Interviewer: The target is the cyclin N-terminal domain of G2/mitotic-specific cyclin-4 from Candida albicans: EIFNYLHELENKFTPDPNYMDFQDDLKWEMRAVLIDWVVQVHARFNLFSETLYLTVNYIDRFLSKRRVSLSRFQLVGAVALFIAAKYEEINCPTVQEIAYMADNAYSIDEFLKAERFMIDVLEFDL

The starting antibody Fv, numbered sequentially along each chain, is: VH: QVQLVQSGAEVKKPGASVKVSCKAFGYRNLLRNTHWVRQAPGQGLEWVGWIYELLRLSNYAQKFQGRVTMTRDTSISTAYMELSRLRSDDTAVYYCARRWISGDIEWIWGQGTMVTVSS VL: DIQMTQSPSSVSASVGDRVTIACRASESILYFLNWYQQRPGKAPQLLIYAADNLESGVPSRFSGSGSGTDFTLTINSLQPEDFATYYCQQDGSAPTTFGGGTKLEIK

A model of the two together, with the target as the first chain:
């Protein structure tokens, strides 16, 4: 039932099905690795199912509109989850907790800058 | 089940280089990094750096900048740390460590590799 | 870098004693603190993660507490096998950093 709801929302906000063709450094198999990591983080913080679907949707919409270097690929996932959680959760993970799940590969400053950038990109397209 | 196995002990002369390997068994998620930590005899633990294999990111402690290089070979699940221009105060046990996420967040350590630098 | 200050540097105690080891971070690390036991010639062994969670297989006489900047490892009813050096580690900010260690000597 929860997975059926998530599937329906993905269909409503479907990004470009071929967006990886336009990415310089990324491939579809890497998306699977990123989503698996996102699922693990989502489970670790016991977040609502809607948060997960929004996260996946934000990732796909963002990658449809901007080229992302390999080194920043996980940052996209982490930022998408943080944004989704802020809109859907009563008790949102802190930016420090999200950064921790990415093994602190990105500074808090990098994370917050990426957040502002993603909001700008997605808001222009909403 | 997750385990890190390091290469054997090394004896080197000052000025030489050493390359230590760290092979991972039981890994499932590729989005993680390998940390390297050393411990000189009778001393505490000192972070050397990390390499984030899939993302091609690395970060080294300032005192090792220019002398350390961390690489990996994903086909054999192995990370490497190479330290050049060795000096006697580089004598230490070198550990690799990785964080494993499977509901909880744990650190898994290799057994350590003794590197002795003597003339 | 976040500096971890660990005290005492050494302690001598008898079997059955309660021992408390402190670790202070130079700035808040929330709950991202780990405790390790290291026996001579061995790699560090994780005892406690995320401040107060006992690693699988670790005896319940070990406990951790604290958050923010001040953390404590407590060993209740000290056993002969607890002779070792103990380290705290923060992993909440890059780079991960360690306390200077506490050598526990059993009389």
């Amino acid at each position: 039932e929860i997975f059926n709801y998530l599937h329906e929302l993905e269909n409503k906000f479907t990004p470009d099905p071929n967006y990886m063709d336009f990415q310089d450094d990324l491939k579809w198999e890497m998306r699977a690795v990123l989503i698996d990591w996102v699922v693990q983080v989502h489970a670790r913080f016991n977040l609502f199912s809607e948060t997960l679907y929004l996260t996946v949707n934000y990732i796909d919409r963002f990658l449809s509109k901007r080229r992302v270097s390999l080194s920043r690929f996980q940052l996209v996932g982490a930022v998408a989850l943080f944004i989704a959680a802020k809109y859907e959760e009563i008790n949102c993970p802190t930016v420090q907790e999200i950064a921790y799940m990415a093994d602190n590969a990105y500074s808090i400053d990098e994370f917050l800058k990426a957040e502002r950038f993603m909001i700008d990109v997605l808001e222009f397209d909403l | 089940q997750v385990q890190l196995v390091q290469s054997g002990a090394e004896v080197k002369k000052p000025g030489a280089s050493v390359k230590v390997s760290c092979k991972a068994f039981g890994y499932r998620n590729l989005l993680r990094n390998t940390h390297w930590v050393r411990q000189a005899p009778g001393q505490g633990l000192e972070w050397v750096g990390w390499i984030y294999e899939l993302l091609r990111l690395s970060n080294y402690a300032q005192k090792f900048q220019g002398r350390v290089t961390m690489t990996r070979d994903t086909s054999i699940s192995t990370a490497y740390m190479e330290l050049s221009r060795l000096r006697s105060d580089d004598t230490a046990v070198y550990y690799c460590a990785r964080r494993w996420i499977s509901g909880d967040i744990e650190w898994i350590w290799g057994q350590g590799t003794m590197v002795t630098v003597s003339s | 870098d976040i500096q971890m200050t660990q005290s005492p540097s050494s302690v001598s105690a008898s079997v059955g004693d309660r021992v408390t080891i402190a670790c202070r971070a130079s700035e808040s690390i929330l709950y991202f603190l780990n405790w390790y036991q290291q026996r001579p010639g061995k790699a560090p062994q994780l005892l406690i993660y995320a401040a107060d969670n006992l690693e699988s297989g670790v005896p319940s006489r070990f406990s951790g507490s604290g958050s923010g900047t001040d953390f404590t490892l407590t060993i209740n009813s000290l056993q002969p096998e607890d002779f070792a050096t103990y380290y705290c580690q923060q992993d909440g900010s890059a780079p991960t950093t360690f306390g200077g260690g506490t050598k526990l000597e059993i009389k």

Designer: All the structures and binding changes we discuss are computed predictions, not experimental observations.

Interviewer: What does light-chain Phe32→Ile, in CDR-L1, do?

Designer: It is expected to reduce affinity. The phenylalanine ring lies against target Gln96, Glu97 and Tyr100, whereas isoleucine reaches only Tyr100. Heavy-chain hydrogen bonds to target Asp103 and the Tyr100 backbone also disappear. A broad ring probably covers this helix better than a short, branched side chain. The starting design remains the reference, the best so far, on which each new design is built.

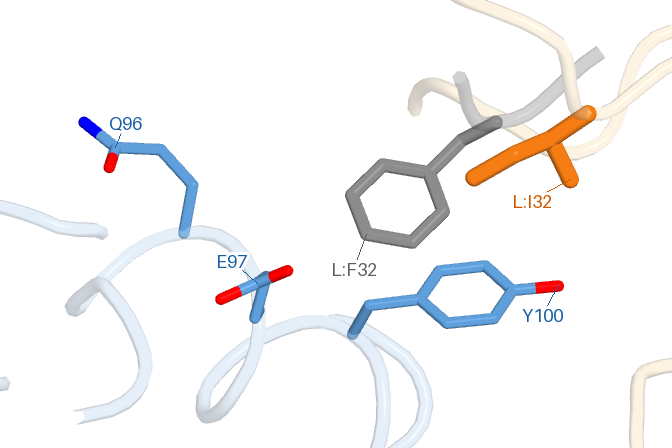
Light-chain Phe32→Ile beside target Gln96, Glu97 and Tyr100, with the old side chain gray, the new one orange and target residues blue. In every panel, a dashed line is a polar contact in that particular model; the text goes by what most predictions agree on, which may be fewer bonds.

Interviewer: What about heavy-chain Asn33→Trp + light-chain Gly92→His, in CDR-H1 and CDR-L3?

Designer: That is a large predicted loss. Heavy-chain Asn33 hydrogen-bonds to target Asp103. In the mutant the antibody sits differently, with the tryptophan against target Ser71, Ala105 and Tyr106, and the histidine's backbone bonded to target Arg72. The added bulk may not fit the original arrangement, though I can't separate the two mutations.

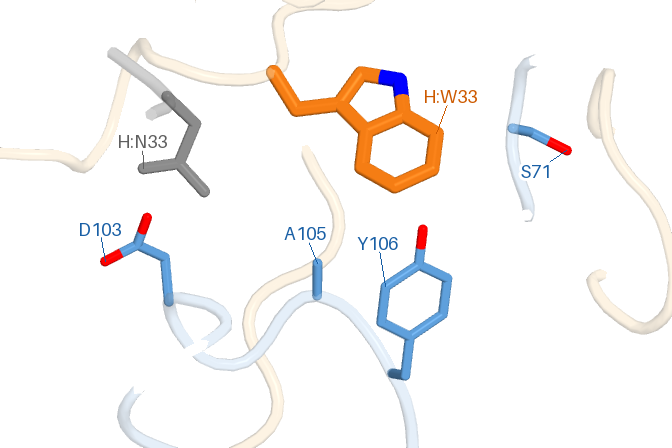
Heavy-chain Asn33→Trp with target Ser71, Asp103, Ala105 and Tyr106.

Interviewer: How does heavy-chain Leu55→Thr fare in CDR-H2?

Designer: Predicted affinity hardly moves, so the reference stands. Leucine only grazes the target, while threonine settles against target Leu70 and Ser71. Heavy-chain Arg56 and Leu57 lose their contacts with those same residues, so the changes may cancel.

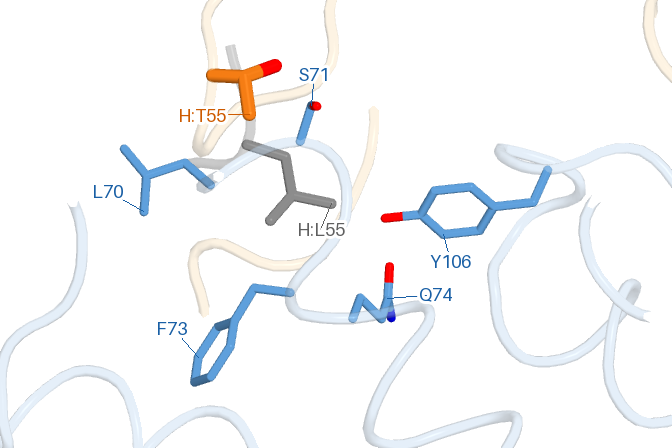
Heavy-chain Leu55→Thr among target Leu70, Ser71, Phe73, Gln74 and Tyr106.

Interviewer: And light-chain Asp91→Gly, in CDR-L3?

Designer: The calculation is indifferent to it. Aspartate's hydrogen bond and packing with target Tyr100 go, but glycine still bonds to target Asn104 through its backbone. That suggests the side chain contributes little overall.

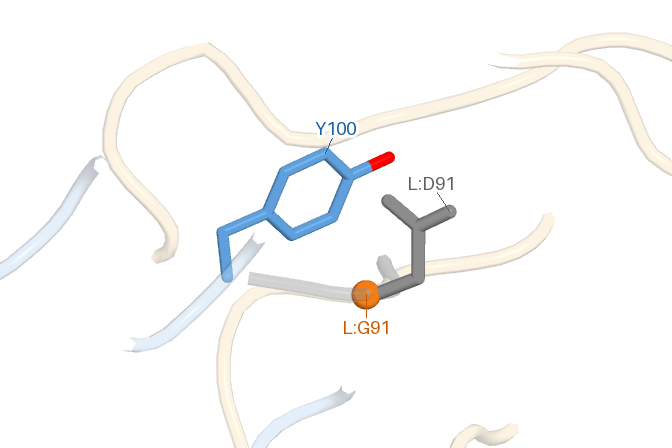
Light-chain Asp91→Gly next to target Tyr100.

Interviewer: What happens with heavy-chain Leu55→Gln?

Designer: Predicted affinity falls. Glutamine touches target Leu70 and hydrogen-bonds to the backbone of target Gln74, but packing is lost elsewhere, including heavy-chain Leu31 on Gln74 and light-chain Tyr31 on target Glu97. The new bond may not repay the cost of taking a long, polar side chain out of water.

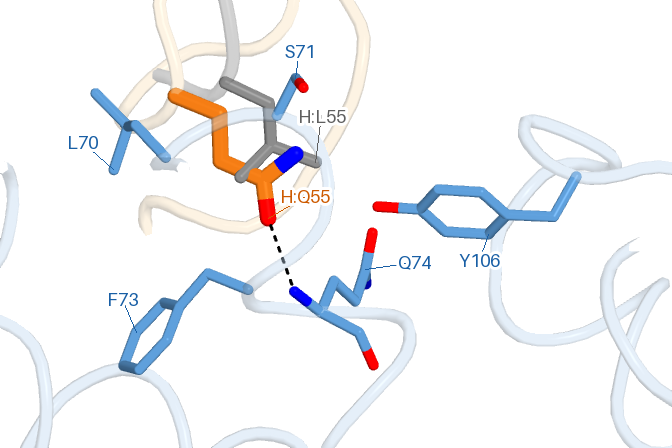
Heavy-chain Leu55→Gln with target Leu70, Gln74 and their neighbors.

Interviewer: Does heavy-chain His35→Tyr, in CDR-H1, make a difference?

Designer: It is disfavored by the calculation. Histidine hydrogen-bonds to target Asp103. Tyrosine does too, and also bonds to its backbone and rests against it, so these contacts don't explain the loss. The larger ring may crowd the site.

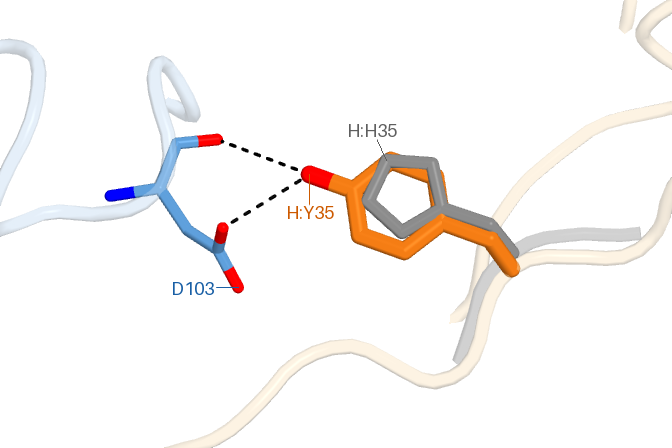
Heavy-chain His35→Tyr beside target Asp103.

Interviewer: What about heavy-chain Leu57→Tyr, in CDR-H2?

Designer: That is a predicted loss. Either side chain lies against target Ser71, so the ring finds no new partner. Meanwhile heavy-chain Leu30, Leu31 and Arg56 lose packing on target Val33, Gln74 and Leu70, respectively. Other contacts form, leaving the cause uncertain.

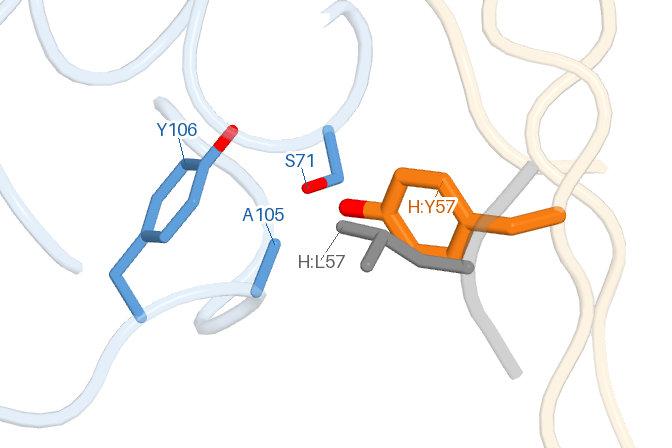
Heavy-chain Leu57→Tyr near target Ser71, Ala105 and Tyr106.

Interviewer: In CDR-H3, what does heavy-chain Arg99→Tyr do?

Designer: Predicted affinity falls sharply. Arginine forms a salt bridge with target Asp103, hydrogen-bonds to the backbone of target Tyr100 and lies against both. With tyrosine, the antibody cannot be placed reliably on the target. I infer that this acidic site needs arginine's positive charge and reach.

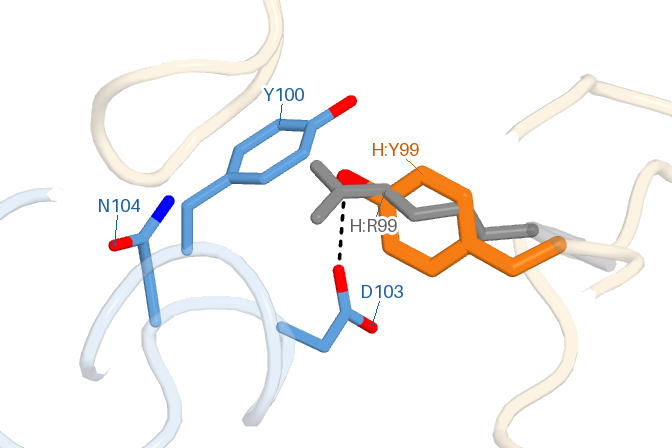
Heavy-chain Arg99→Tyr with target Tyr100, Asp103 and Asn104.

Interviewer: And heavy-chain Arg56→Met, in CDR-H2?

Designer: Affinity is expected to stay about level. This arginine leans on target Leu70, and methionine makes no lasting contact with the target. Unlike heavy-chain Arg99, it has no salt bridge to lose, which may be why it is replaceable.

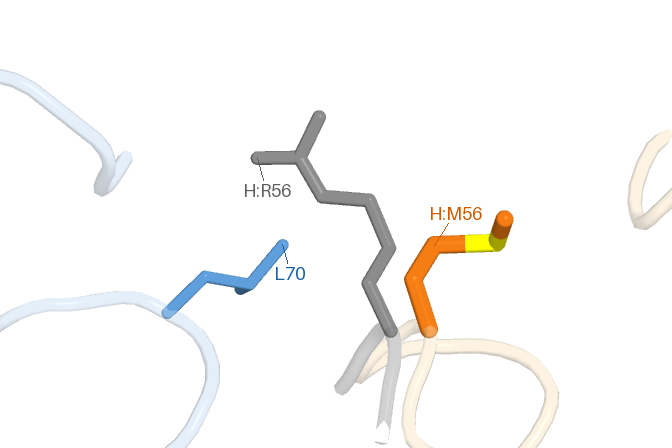
Heavy-chain Arg56→Met near target Leu70.

Interviewer: How about heavy-chain Asn33→Glu + light-chain Tyr31→Met?

Designer: The pair is strongly disfavored by the calculation, and no dependable binding arrangement emerges. In the reference, the asparagine hydrogen-bonds to target Asp103 and the tyrosine to target Glu97. Glutamate would put a negative charge beside Asp103, and methionine lacks tyrosine's hydroxyl. Either or both could be responsible.

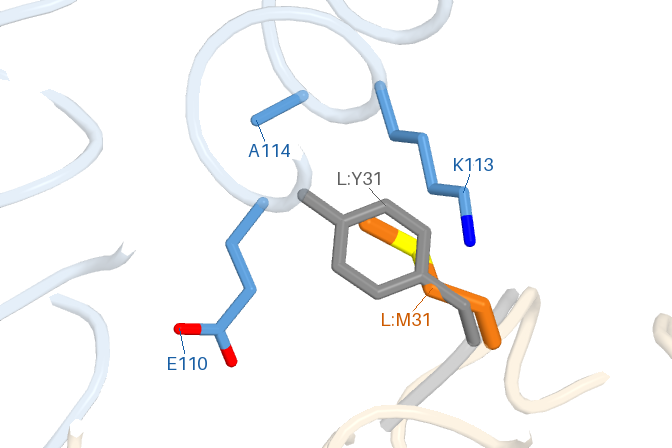
Light-chain Tyr31→Met, with the old binder overlaid on the new pose, and target Glu110, Lys113 and Ala114.

Interviewer: What comes of heavy-chain Arg56→Asp + Leu57→Lys?

Designer: There is no appreciable predicted change. Aspartate only brushes target Leu70, and lysine trades leucine's packing on target Ser71 for a hydrogen bond to the backbone of target Ala105. Heavy-chain Leu31 loses much of its packing while contacts form around target Ala102 and Asp103, perhaps in compensation. The starting design is still the reference.

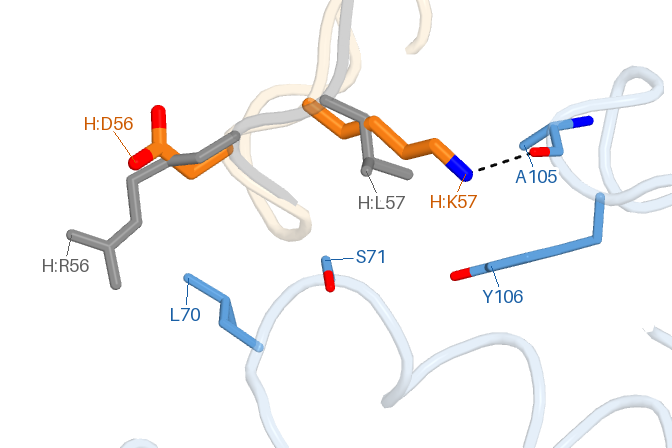
Heavy-chain Arg56→Asp + Leu57→Lys with target Leu70, Ser71, Ala105 and Tyr106.

Interviewer: What does light-chain Ala94→Ser do in CDR-L3?

Designer: It gives a slight predicted gain, and this design becomes the reference. Both residues only skim target Asn104. A hydroxyl may suit that polar neighbor, but no new hydrogen bond appears. Elsewhere, heavy-chain Leu57 picks up target Tyr106 and heavy-chain Leu30 lets go of target Val33, so the contacts offer no clear explanation.

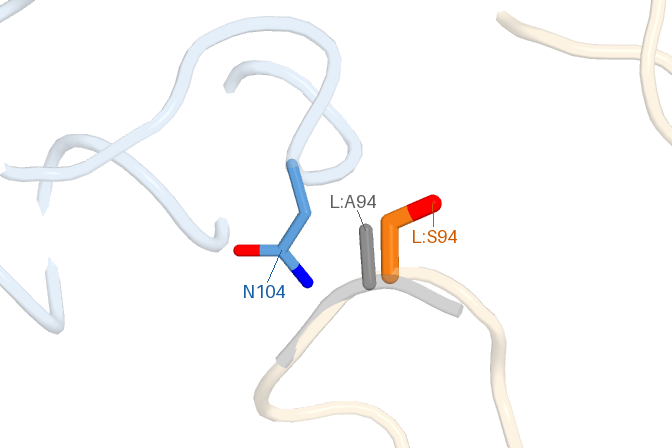
Light-chain Ala94→Ser beside target Asn104.

Interviewer: And heavy-chain Tyr52→Asn + Asp104→Gly, in CDR-H2 and CDR-H3?

Designer: Together they are expected to enhance affinity, and both carry forward. Tyrosine hydrogen-bonds to target Gln74 and lies against it and Ala105, while asparagine scarcely reaches Gln74. Glycine gives up aspartate's salt bridge with target Arg44. However, heavy-chain Leu54 now meets target Met30 and Val33. Smaller residues may let it settle onto that hydrophobic patch, but this design alone can't divide the credit.

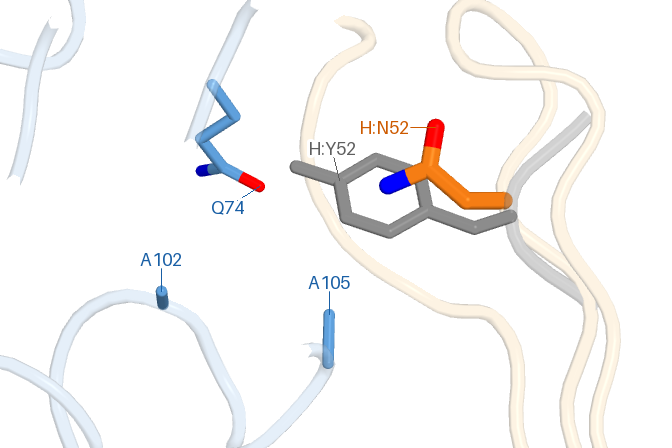
Heavy-chain Tyr52→Asn with target Gln74, Ala102 and Ala105.

Interviewer: How does heavy-chain Arg32→Gln fare in CDR-H1?

Designer: Predicted affinity rises, so the mutation joins the reference. Arginine's hydrogen bond to target Gln40 goes, and glutamine makes only glancing contact with target Trp37. A backbone-to-backbone hydrogen bond appears between heavy-chain Leu55 and target Ser71. Removing a long, charged side chain may help the neighboring loop seat itself.

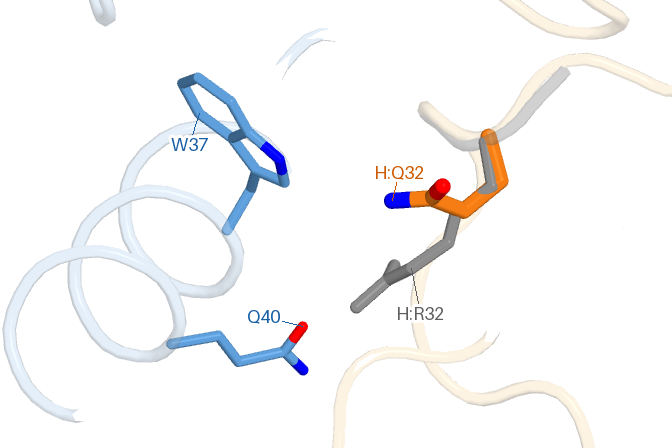
Heavy-chain Arg32→Gln near target Trp37 and Gln40.

Interviewer: What if heavy-chain Asn52→Tyr puts the original residue back?

Designer: The predicted loss is large. Tyrosine regains its contacts with target Gln74 and Ala105, but heavy-chain Leu55 loses its backbone bond with target Ser71, and heavy-chain Asn33 its bond to the backbone of target Asp103. This isolates position 52: in the current reference, the ring seems to hinder its neighbors despite making contacts of its own. Asparagine stays.

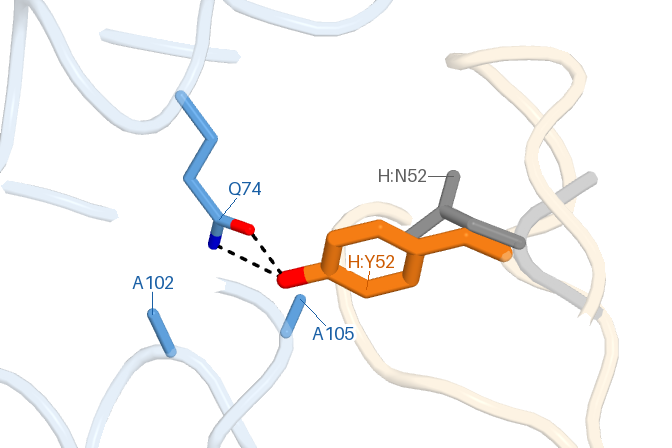
Heavy-chain Asn52→Tyr with target Gln74, Ala102 and Ala105.

Interviewer: And heavy-chain Asn52→Thr?

Designer: Predicted affinity is essentially unchanged. Asparagine's faint contact with target Gln74 goes, and threonine finds no steady partner, suggesting that small size matters more than contact here. The bonds to the target Ser71 and Asp103 backbones vanish here too, so their loss alone can't explain the tyrosine result. New hydrogen bonds from heavy-chain Tyr27 to target Asp36 and Gln40 may compensate.

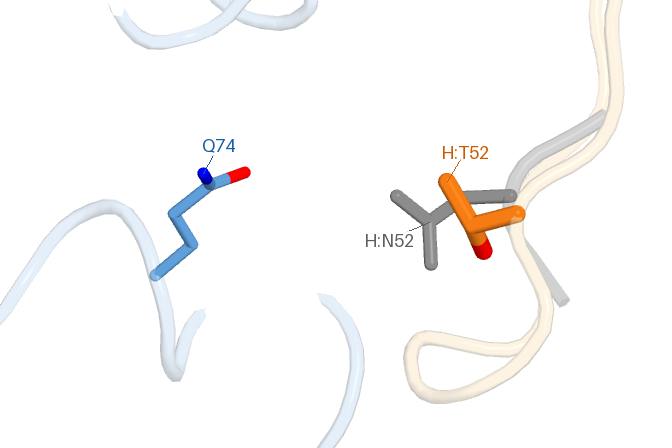
Heavy-chain Asn52→Thr near target Gln74.

Interviewer: What happens with heavy-chain Leu55→Ser?

Designer: It is neither favored nor disfavored by the calculation. Leucine's backbone bond with target Ser71 and packing on Gln74 give way to serine's contact with target Leu70. Heavy-chain Leu54 also reaches target Leu70 and Phe73, so the loop appears to have more than one comparable fit.

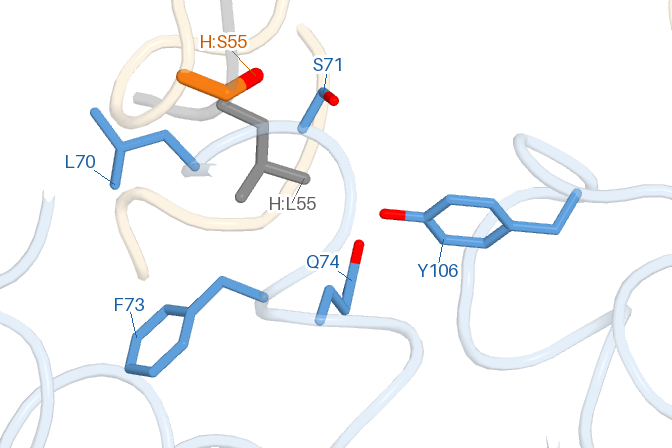
Heavy-chain Leu55→Ser among target Leu70, Ser71, Phe73, Gln74 and Tyr106.

Interviewer: What about heavy-chain Arg56→Ile?

Designer: Expected affinity holds steady, and the reference is retained. Isoleucine rests on target Leu70 as arginine does, while hydrogen bonds come and go elsewhere. Along with the methionine and aspartate designs, this suggests that charge matters little here.

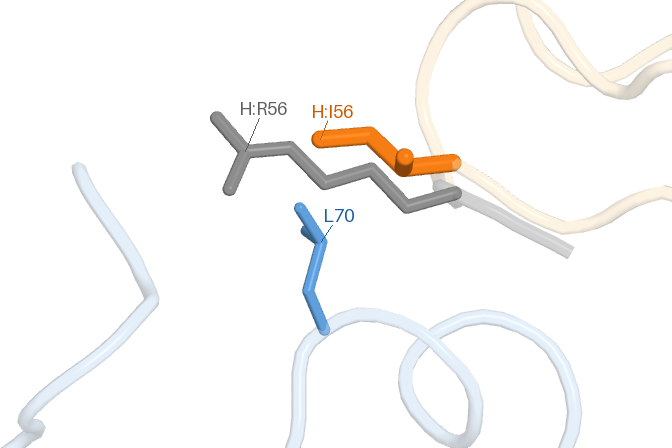
Heavy-chain Arg56→Ile beside target Leu70.

Interviewer: Which design is best overall?

Designer: The one carrying light-chain Ala94→Ser and heavy-chain Arg32→Gln + Tyr52→Asn + Asp104→Gly. It shows a large predicted gain over the start, and its interface is modelled with confidence. Its sequence is: VH: QVQLVQSGAEVKKPGASVKVSCKAFGYRNLLQNTHWVRQAPGQGLEWVGWINELLRLSNYAQKFQGRVTMTRDTSISTAYMELSRLRSDDTAVYYCARRWISGGIEWIWGQGTMVTVSS VL: DIQMTQSPSSVSASVGDRVTIACRASESILYFLNWYQQRPGKAPQLLIYAADNLESGVPSRFSGSGSGTDFTLTINSLQPEDFATYYCQQDGSSPTTFGGGTKLEIK

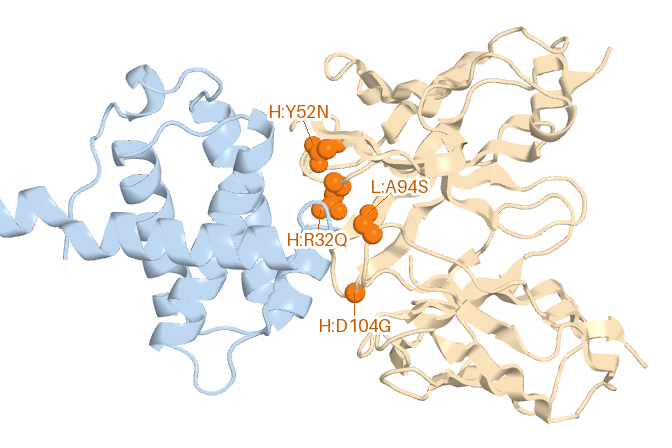
The whole final complex, with the target pale blue, the binder pale orange and side chains that differ from the start as orange spheres.

Interviewer: So what does this target want from a binder?

Designer: The predictions favor a positive charge and modestly sized hydrogen-bonding partners around target Asp103, supplied by heavy-chain Arg99, Asn33 and His35. Along the target helix from Gln96 to Met101, they favor an aromatic ring at light-chain position 32. In the best design, light-chain Tyr31 also bonds to target Glu97, and heavy-chain Ile101 and Ile105 cover target Met101. Heavy-chain Leu30 and Leu31 provide nonpolar cover for the target patch of Val33, Leu34 and Trp37.

They also favor a small side chain, asparagine or threonine, at heavy-chain position 52, glutamine over arginine at heavy-chain 32 and, slightly, serine at light-chain 94. Heavy-chain 56 and light-chain 91 appear tolerant, and heavy-chain 55 accepts leucine, threonine or serine, though glutamine is disfavored.

The predictions argue against tyrosine at heavy-chain 35, 52, 57 or 99. Bulk or negative charge at heavy-chain 33 also looks risky, although that evidence comes only from paired mutations. Extra contacts from one side chain are a poor guide here, because the predicted gains come mainly from designs with smaller residues that seem to let the surrounding loops fit.